# Redesigning an antibody Fv against an archaeal thermal regulator protein

The target is a protein annotated as a lineage-specific thermal regulator, from an unclassified Candidatus Bathyarchaeota; the sequence may represent one domain of it.

Target sequence: MAGVESEKLPQNFRKEIVQRVSRNFLDILVLRLIQTEPMWGYKIIKKTEKLFGIKLRHGALYPLLNQLEKKGFVRSRKVAKGGRVRKVYEITPKGIQLVDSYYDFLREQLQRLDIKEV

The binder is an antibody Fv, numbered sequentially along each chain.

Starting design: VH: QVQLQESGPGLVKPSETLSLTCTVSGYSISSGYLLGWIRQPPGKGLEWIGSIYNGVNTNYNPSLKTRVTISVDTSKNQFSLKLSSVTAADTAVYYCARFDDDGDDEDDFGGNRGWIWGQGTMVTVSS VL: QSALTQPPSASGSPGQSVTISCTGTSSDVDDFDYVSWYQQHPGKAPKLMIYEDENRPSGVPDRFSGSKSGNTASLTVSGLQAEDEADYYCSSLDSNDNEVFGGGTKLTVL

Folding the sequences together gives this model.
Amino acid sequence: MAGVESEKLPQNFRKEIVQRVSRNFLDILVLRLIQTEPMWGYKIIKKTEKLFGIKLRHGALYPLLNQLEKKGFVRSRKVAKGGRVRKVYEITPKGIQLVDSYYDFLREQLQRLDIKEV
Amino acid sequence: QVQLQESGPGLVKPSETLSLTCTVSGYSISSGYLLGWIRQPPGKGLEWIGSIYNGVNTNYNPSLKTRVTISVDTSKNQFSLKLSSVTAADTAVYYCARFDDDGDDEDDFGGNRGWIWGQGTMVTVSS
Amino acid sequence: QSALTQPPSASGSPGQSVTISCTGTSSDVDDFDYVSWYQQHPGKAPKLMIYEDENRPSGVPDRFSGSKSGNTASLTVSGLQAEDEADYYCSSLDSNDNEVFGGGTKLTVL
Repeated sequence: MAGVESEKLPQNFRKEIVQRVSRNFLDILVLRLIQTEPMWGYKIIKKTEKLFGIKLRHGALYPLLNQLEKKGFVRSRKVAKGGRVRKVYEITPKGIQLVDSYYDFLREQLQRLDIKEV
Repeated sequence: QVQLQESGPGLVKPSETLSLTCTVSGYSISSGYLLGWIRQPPGKGLEWIGSIYNGVNTNYNPSLKTRVTISVDTSKNQFSLKLSSVTAADTAVYYCARFDDDGDDEDDFGGNRGWIWGQGTMVTVSS
Repeated sequence: QSALTQPPSASGSPGQSVTISCTGTSSDVDDFDYVSWYQQHPGKAPKLMIYEDENRPSGVPDRFSGSKSGNTASLTVSGLQAEDEADYYCSSLDSNDNEVFGGGTKLTVL
């Protein structure tokens, strides 16, 4: 237990890196979740917390979803279930293209040479 | 603001049909709706009876489903409950309700996502 | 047919905090639905106090708070006041997507 931790990062430090990256790309993270299946805002909030440890507030999520819908990356519809109504969001082909562009960018960054002075 | 008012007989004989009407004001139900009925026997808890979404999409409590009909009259801004073959076990306060799923869509994060209730009407099932 | 279990009563003195539990909600993130809390004074219609597990509607004091962890939802009333004496009901969907209410908790302010 003691004496060997100098050779690898602590687990809580890795969790901090994951959270920082996820917060800066929240739109992509939400699109990735919705790409697995159509989701309503409540489910997005709960899955984000479970999968990424991020407590996503209504005040952050719903303006983002509204912007994504206005830009054509998602679409929404209302669905009744039991005695409740849900607004369910679905990724569009344009939204899938945005996610693919994000993955292309990350792949390019992983292929970069070491930083050098010019 | 949106208000709901129950009306109907306060006394119903066993084996007959309980019939209640809810009049909605401050909101036009022709523009879209989720409407419902909930009851509460004296001194007991709340029991969901059923709901109707946009005129045709009904969902009933399985324990009551064979005896319950909910219907809407958009021209009168009203909806109704019929519960057939009543017994003393159906004695309760009956509430009509509207599910409030709006604010503006963009301001949905501050809206109420629950039932807005009428005042309730007592219905006694007795010979 | 899932039941939501609440304690039949709870009590606290003015200024204290009281927590009411609601057990039997889904803990599976893929199958969960939100929990609502309603307050009912004697002879009155229920009033929505909490929606989506933890959110307050406009006009509900911030001393009312909700949470959900595992299969248990909780309503906490802090800074207890005499007017908080009422019946409290949780609600959710059961496993067959039917609306269900808990049995209710009578909150007494001592």

The target's site has two parts. A helical surface presents Tyr42, Lys46, Lys50, His58, Gly59, Tyr62 and Asn66. A lysine- and arginine-rich hairpin runs from Lys78 to Lys87, turning at Gly82 and Gly83.

All structures and binding outcomes here are computed, and none has been measured. Each design is made from the baseline, the best design so far, and compared with it.

## 1. Light-chain D53V and S92Q

The binder with light-chain D53V and S92Q is predicted to be a far weaker hit than the baseline. Light-chain Asp53, in CDR-L2, packs and hydrogen-bonds with target Tyr42 and forms a salt bridge to Lys46, while light-chain Ser92 only grazes target Arg84. Valine cannot make those polar bonds, but the variant has no reliable pose, so either replacement could be responsible.

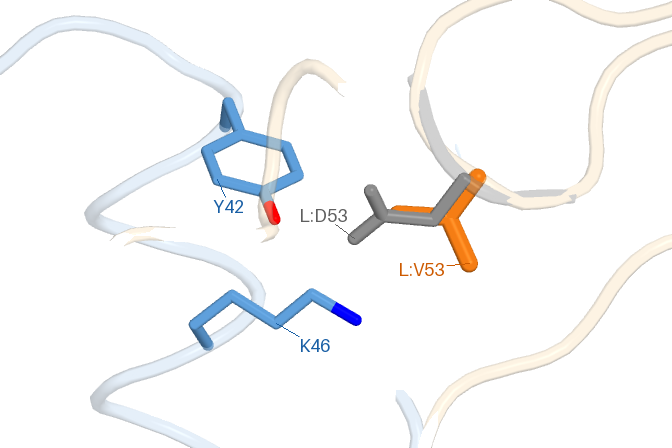
Light-chain D53V laid onto the baseline pose, with the old side chain gray, the new one orange and target Tyr42 and Lys46 blue. Here and below, any dashes link polar atoms that lie close in one sampled model; a bond that most other predictions lack is treated as absent in the text.

## 2. Light-chain D30S and D53Y

The complex with the light-chain D30S and D53Y variant is modelled as far less tight than the baseline. Again, no pose can be trusted. Light-chain Asp30 has no consistent contact to lose here, so suspicion falls on position 53, where tyrosine offers bulk and a hydroxyl but no negative charge. The starting design remains the baseline.

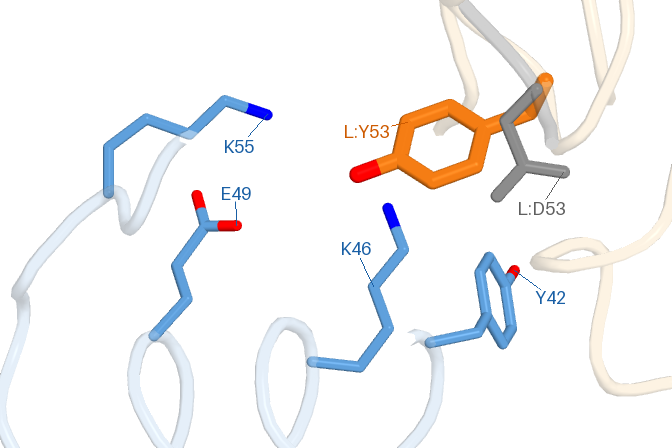
Light-chain D53Y laid onto the baseline pose, near target Tyr42, Lys46, Glu49 and Lys55.

## 3. Heavy-chain F109T and light-chain V29Q

With heavy-chain F109T and light-chain V29Q, predicted affinity falls. Heavy-chain Phe109, in CDR-H3, lies against target His58, Gly59 and Pro63, and the smaller threonine loses that contact. Light-chain position 29 has no lasting contact in either form. Losing the ring is the likelier cause, despite a new backbone hydrogen bond from light-chain Asp97 to target Gly82.

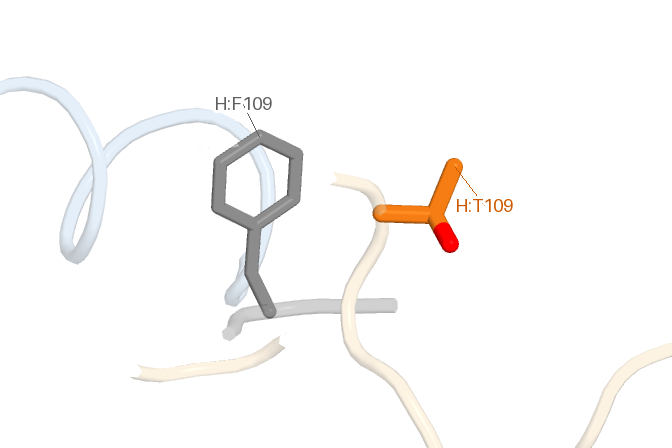
Heavy-chain F109T, with the old binder laid onto the new pose and no target residue close enough to draw.

## 4. Light-chain Y34D and N55L

As a variant of the baseline, light-chain Y34D with N55L is a stronger predicted binder. Tyr34, in CDR-L1, packs against target Trp40, Tyr42 and Arg84. Aspartate keeps the Tyr42 contact and the backbone hydrogen bond to Arg84, and adds salt bridges to Arg84 and Arg86. Light-chain Leu55 still rests on target His58, without asparagine's hydrogen bond. Charge pairing plausibly outweighs the lost packing, although leucine may contribute. Both replacements enter the baseline.

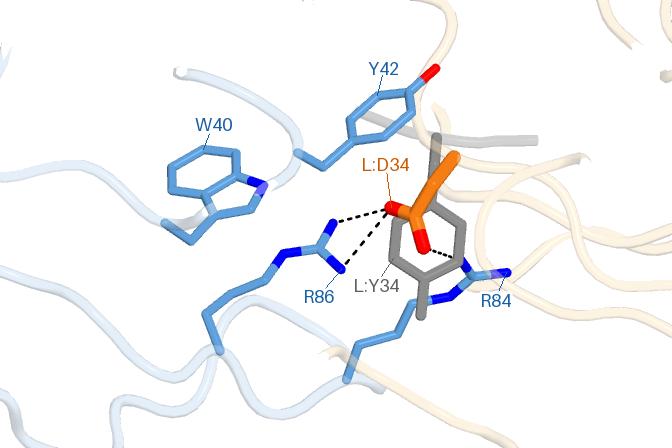
Light-chain Y34D among target Trp40, Tyr42, Arg84 and Arg86.

## 5. Heavy-chain Y53F and N112D

The predicted effect of heavy-chain Y53F and N112D is that binding gets neither stronger nor weaker. Phe53, in CDR-H2, keeps tyrosine's contact with target Ala80 but loses Val85. Heavy-chain Asn112 only brushes target Val85 and Arg86, whereas aspartate packs on both and hydrogen-bonds to the Arg86 backbone. Gain and loss may cancel, and the baseline stands.

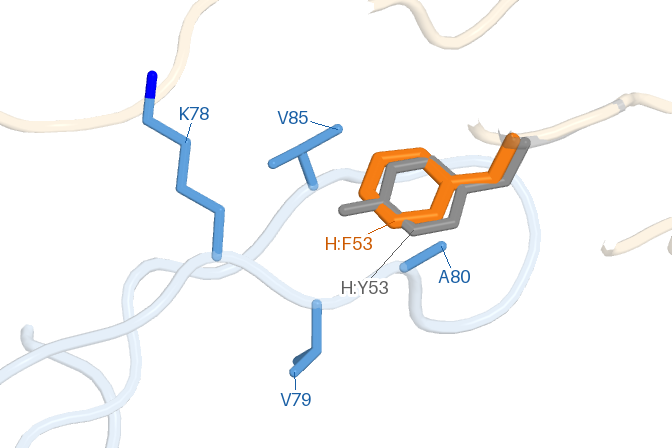
Heavy-chain Y53F beside target Lys78, Val79, Ala80 and Val85.

## 6. Light-chain D34I and E52N

With light-chain D34I and E52N, affinity is expected to decrease. Ile34 packs on target Trp40 and Tyr42 but gives up aspartate's bonds to Arg84 and Arg86. In CDR-L2, Glu52 hydrogen-bonds to target His58 and Tyr62, and the shorter asparagine holds neither. The pose also shifts, moving heavy-chain Tyr53 onto the hairpin's glycines. Either lost carboxylate could explain the decline.

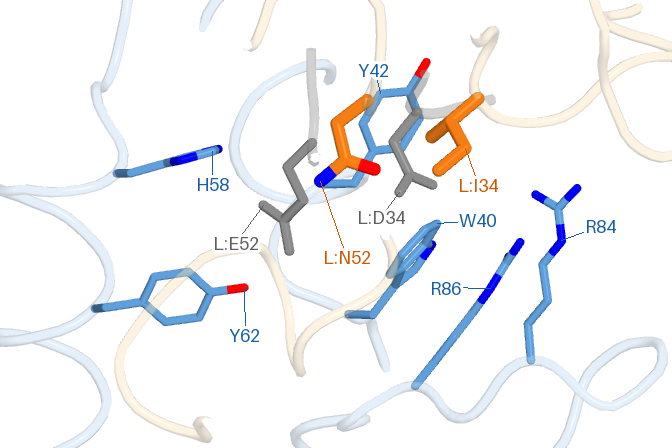
Light-chain D34I and E52N with target Trp40, Tyr42, His58, Tyr62, Arg84 and Arg86.

## 7. Heavy-chain F99Y and N112R

The binder with heavy-chain F99Y and N112R is a predicted hit comparable to the baseline. Tyr99, in CDR-H3, preserves phenylalanine's packing on target Arg84 and Val85 and also reaches Gly83. Heavy-chain Arg112 loses asparagine's marginal contact with the hairpin. The added hydroxyl seems tolerated, but neither replacement is kept.

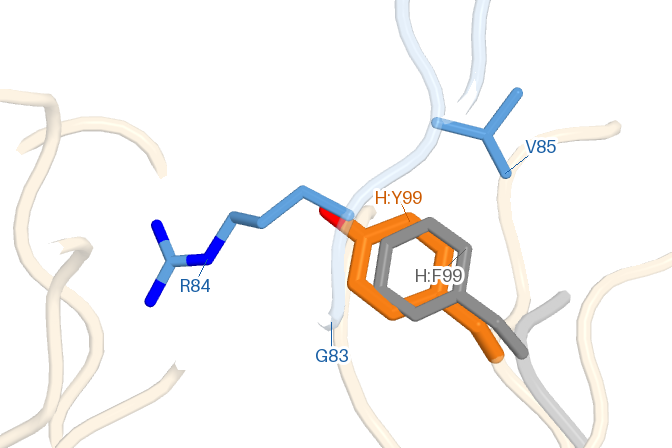
Heavy-chain F99Y against target Gly83, Arg84 and Val85.

## 8. Heavy-chain F109L and light-chain D53A

The complex with heavy-chain F109L and light-chain D53A is expected to hold far less tightly than the baseline. Leucine loses phenylalanine's packing on target His58 and Gly59. Alanine cannot hydrogen-bond to target Tyr42 and scarcely reaches it, and light-chain Lys68 loses its bond to that ring too. A new salt bridge from light-chain Asp30 to target Lys46 apparently cannot compensate for disturbing both patches.

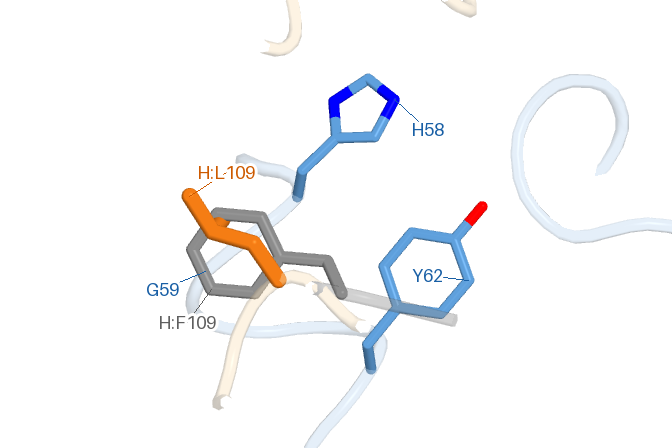
Heavy-chain F109L near target His58, Gly59 and Tyr62.

## 9. Heavy-chain D104L and D107Y

Through heavy-chain D104L and D107Y, computed affinity rises. Both CDR-H3 aspartates are largely idle, with Asp104 just skimming target Lys87. Leu104 packs on target Lys78, Val85 and Arg86, while Tyr107 reaches Asn66. Heavy-chain Asp105 also gains a salt bridge to target Lys78. Lysine and arginine have long hydrocarbon stems, which may explain how leucine suits this basic surface. The pair is carried forward, with the credit undivided.

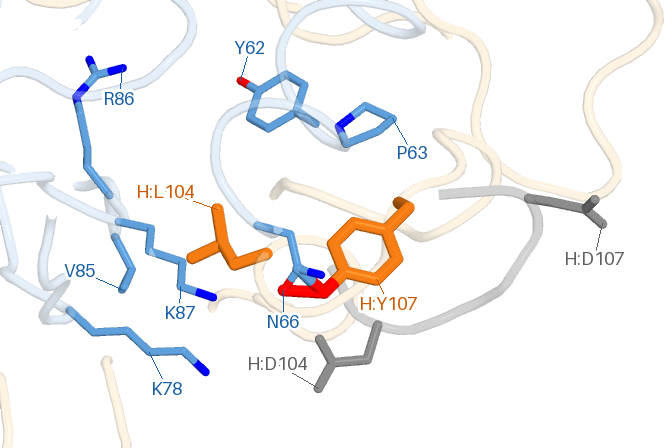
Heavy-chain D104L and D107Y, with the old binder laid onto the new pose, near target Tyr62, Pro63, Asn66, Lys78, Val85, Arg86 and Lys87.

## 10. Light-chain S36A and L93F

As a variant of the baseline, light-chain S36A with L93F is predicted to bind about equally well. Alanine drops serine's faint contact with target Arg84. Phe93, in CDR-L3, retains leucine's packing on Arg84 but loses Lys81. Heavy-chain contacts around the hairpin are both gained and lost, perhaps an even exchange, and the baseline is unchanged.

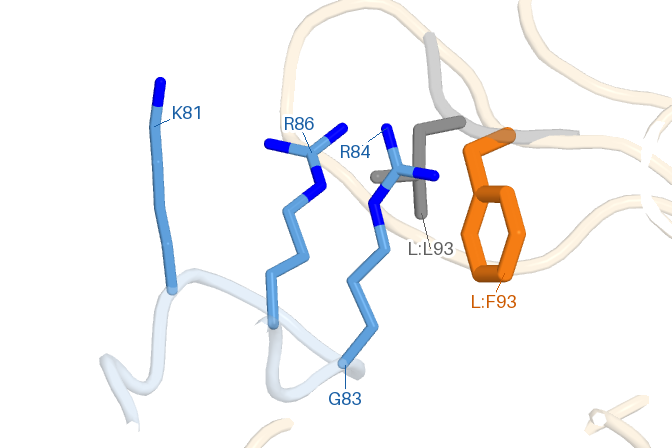
Light-chain L93F with target Lys81, Gly83, Arg84 and Arg86.

## 11. Heavy-chain F99W and light-chain E54F

The effect of heavy-chain F99W and light-chain E54F is that predicted binding gets weaker. Tryptophan still packs on target Arg84 and Val85, and light-chain Phe54 covers target His58, which glutamate only brushes in this baseline. However, heavy-chain Leu104 loses target Val85 and Arg86, and heavy-chain Leu34 loses Gly83. The larger rings may displace useful neighbours, though which one matters is unresolved.

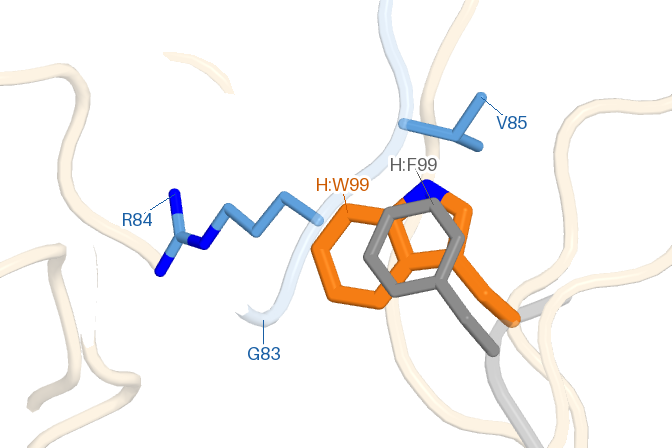
Heavy-chain F99W against target Gly83, Arg84 and Val85.

## 12. Heavy-chain Y33H and R113V

With heavy-chain Y33H and R113V, affinity is expected to increase. Position 33, in CDR-H1, has no consistent target contact before or after, and valine loses Arg113's slight touch on target Tyr62. Elsewhere, heavy-chain Asn59 gains target Gly82 and light-chain Leu93 gains Gly83. The replaced residues' own contacts do not explain the gain; altered loop shape or less positive charge near a basic target might. Both replacements join the baseline.

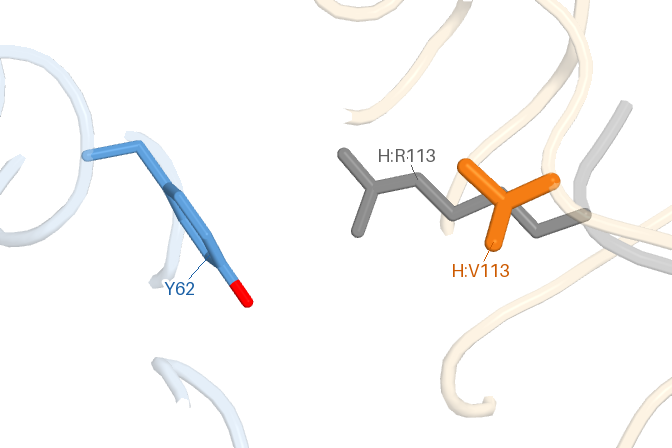
Heavy-chain R113V near target Tyr62.

## 13. Heavy-chain Y53F and E106R

The binder with heavy-chain Y53F and E106R is modelled as a comparable hit to the baseline. Either ring at position 53 packs on target Ala80, and position 106 stays unengaged whatever its charge. Together with design 5, this suggests that the tyrosine hydroxyl is dispensable. The baseline stays.

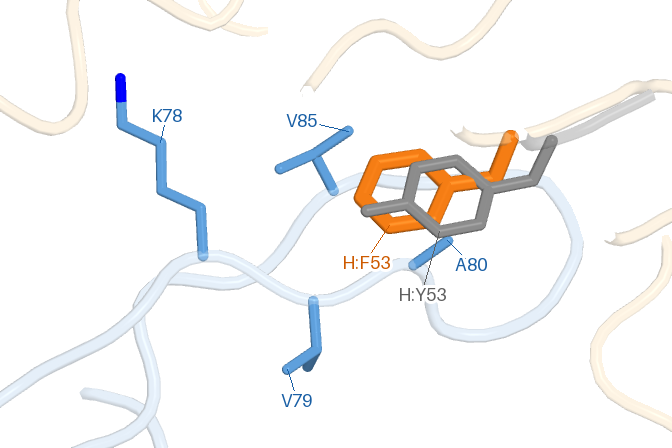
Heavy-chain Y53F next to target Lys78, Val79, Ala80 and Val85.

## 14. Heavy-chain F109L and light-chain D34R

The complex with heavy-chain F109L and light-chain D34R is predicted to be less tight than the baseline. Leucine again fails to replace the ring, here against target His58, Gly59 and Tyr62. Light-chain Arg34 packs on target Trp40 and Tyr42 and makes hydrogen bonds along the hairpin, but trades the salt bridges for a like charge beside Arg84. Both changes plausibly hurt.

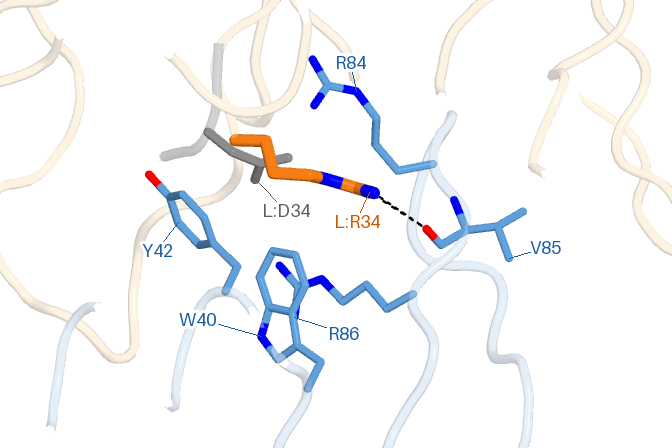
Light-chain D34R among target Trp40, Tyr42, Arg84, Val85 and Arg86.

## 15. Light-chain E52T and S92Y

With light-chain E52T and S92Y, modelled affinity falls. Threonine keeps glutamate's packing on target Tyr42 and His58 but loses the hydrogen bonds to His58 and Tyr62. Tyr92, like serine, hardly meets target Arg84. Light-chain Asp33 also switches its salt bridge from target Arg86 to Lys46. As in design 6, glutamate's reach and charge seem to be missed.

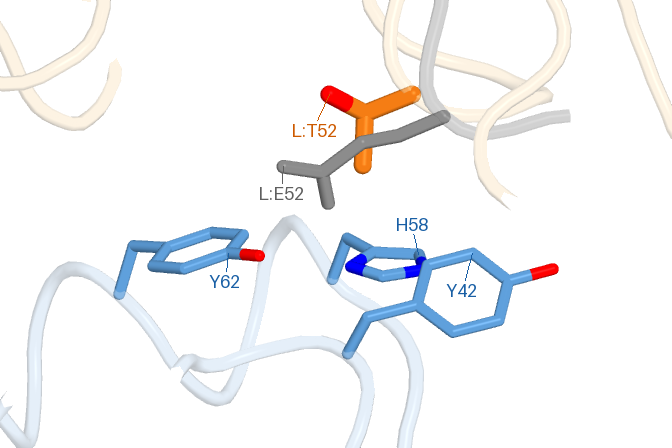
Light-chain E52T with target Tyr42, His58 and Tyr62.

## 16. Heavy-chain L34I and light-chain L55M

As a variant of the baseline, heavy-chain L34I with light-chain L55M is a weaker predicted binder. Isoleucine keeps leucine's contacts with target Gly83, Arg84 and Val85 and adds Ala80, while methionine still packs on His58. Yet heavy-chain Ser51 and Trp115 lose their hydrogen bonds to the backbone of target Gly82 and Gly83, respectively. Isoleucine's branching may unsettle the turn, but methionine cannot be excluded as the cause.

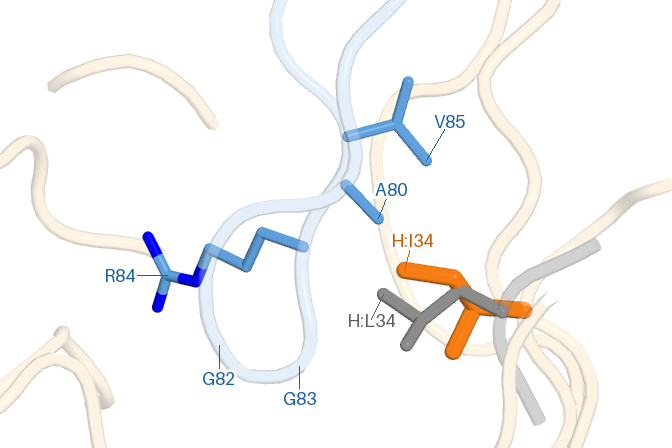
Heavy-chain L34I against target Ala80, Gly82, Gly83, Arg84 and Val85.

## The final design

Design 12 is the best overall, carrying light-chain Y34D and N55L with heavy-chain Y33H, D104L, D107Y and R113V. It is predicted to bind far better than the start, with moderate confidence in the modelled interface.

Final sequence: VH: QVQLQESGPGLVKPSETLSLTCTVSGYSISSGHLLGWIRQPPGKGLEWIGSIYNGVNTNYNPSLKTRVTISVDTSKNQFSLKLSSVTAADTAVYYCARFDDDGLDEYDFGGNVGWIWGQGTMVTVSS VL: QSALTQPPSASGSPGQSVTISCTGTSSDVDDFDDVSWYQQHPGKAPKLMIYEDELRPSGVPDRFSGSKSGNTASLTVSGLQAEDEADYYCSSLDSNDNEVFGGGTKLTVL

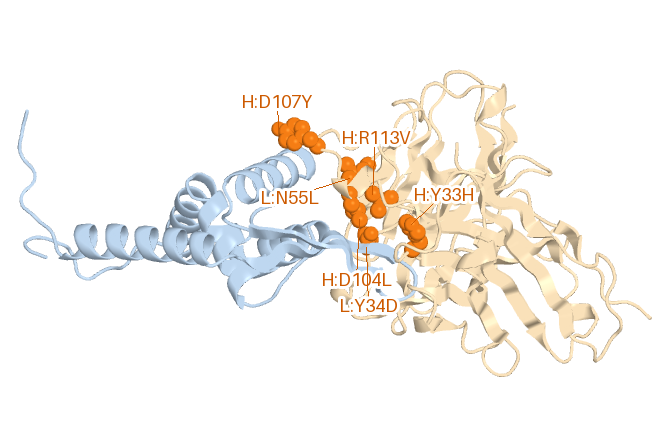
The final complex, with the target pale blue, the binder pale orange and side chains that differ from the start as orange spheres.

## What this target wants

Because every design pairs replacements, individual preferences are inferences. The predictions favor well-placed carboxylates on the light chain: Asp34 against target Arg84 and Arg86, supported by Asp33 and Glu99; Glu52 reaching target His58 and Tyr62; and Asp53 on target Tyr42. Every design replacing Asp53 has far weaker predicted binding.

On the heavy chain, they favor mostly hydrophobic packing: Phe109 over target His58 and Gly59, Tyr107 at target Asn66, and Leu34, Leu104 and a phenylalanine or tyrosine at position 99 along the hairpin. Heavy-chain Asp101 and Asp105 pair with the hairpin's lysines.

They argue against removing those light-chain carboxylates, placing positive charge beside target Arg84, shrinking heavy-chain Phe109, or adding contacts at the expense of the hydrogen bonds that hold the target's glycine turn.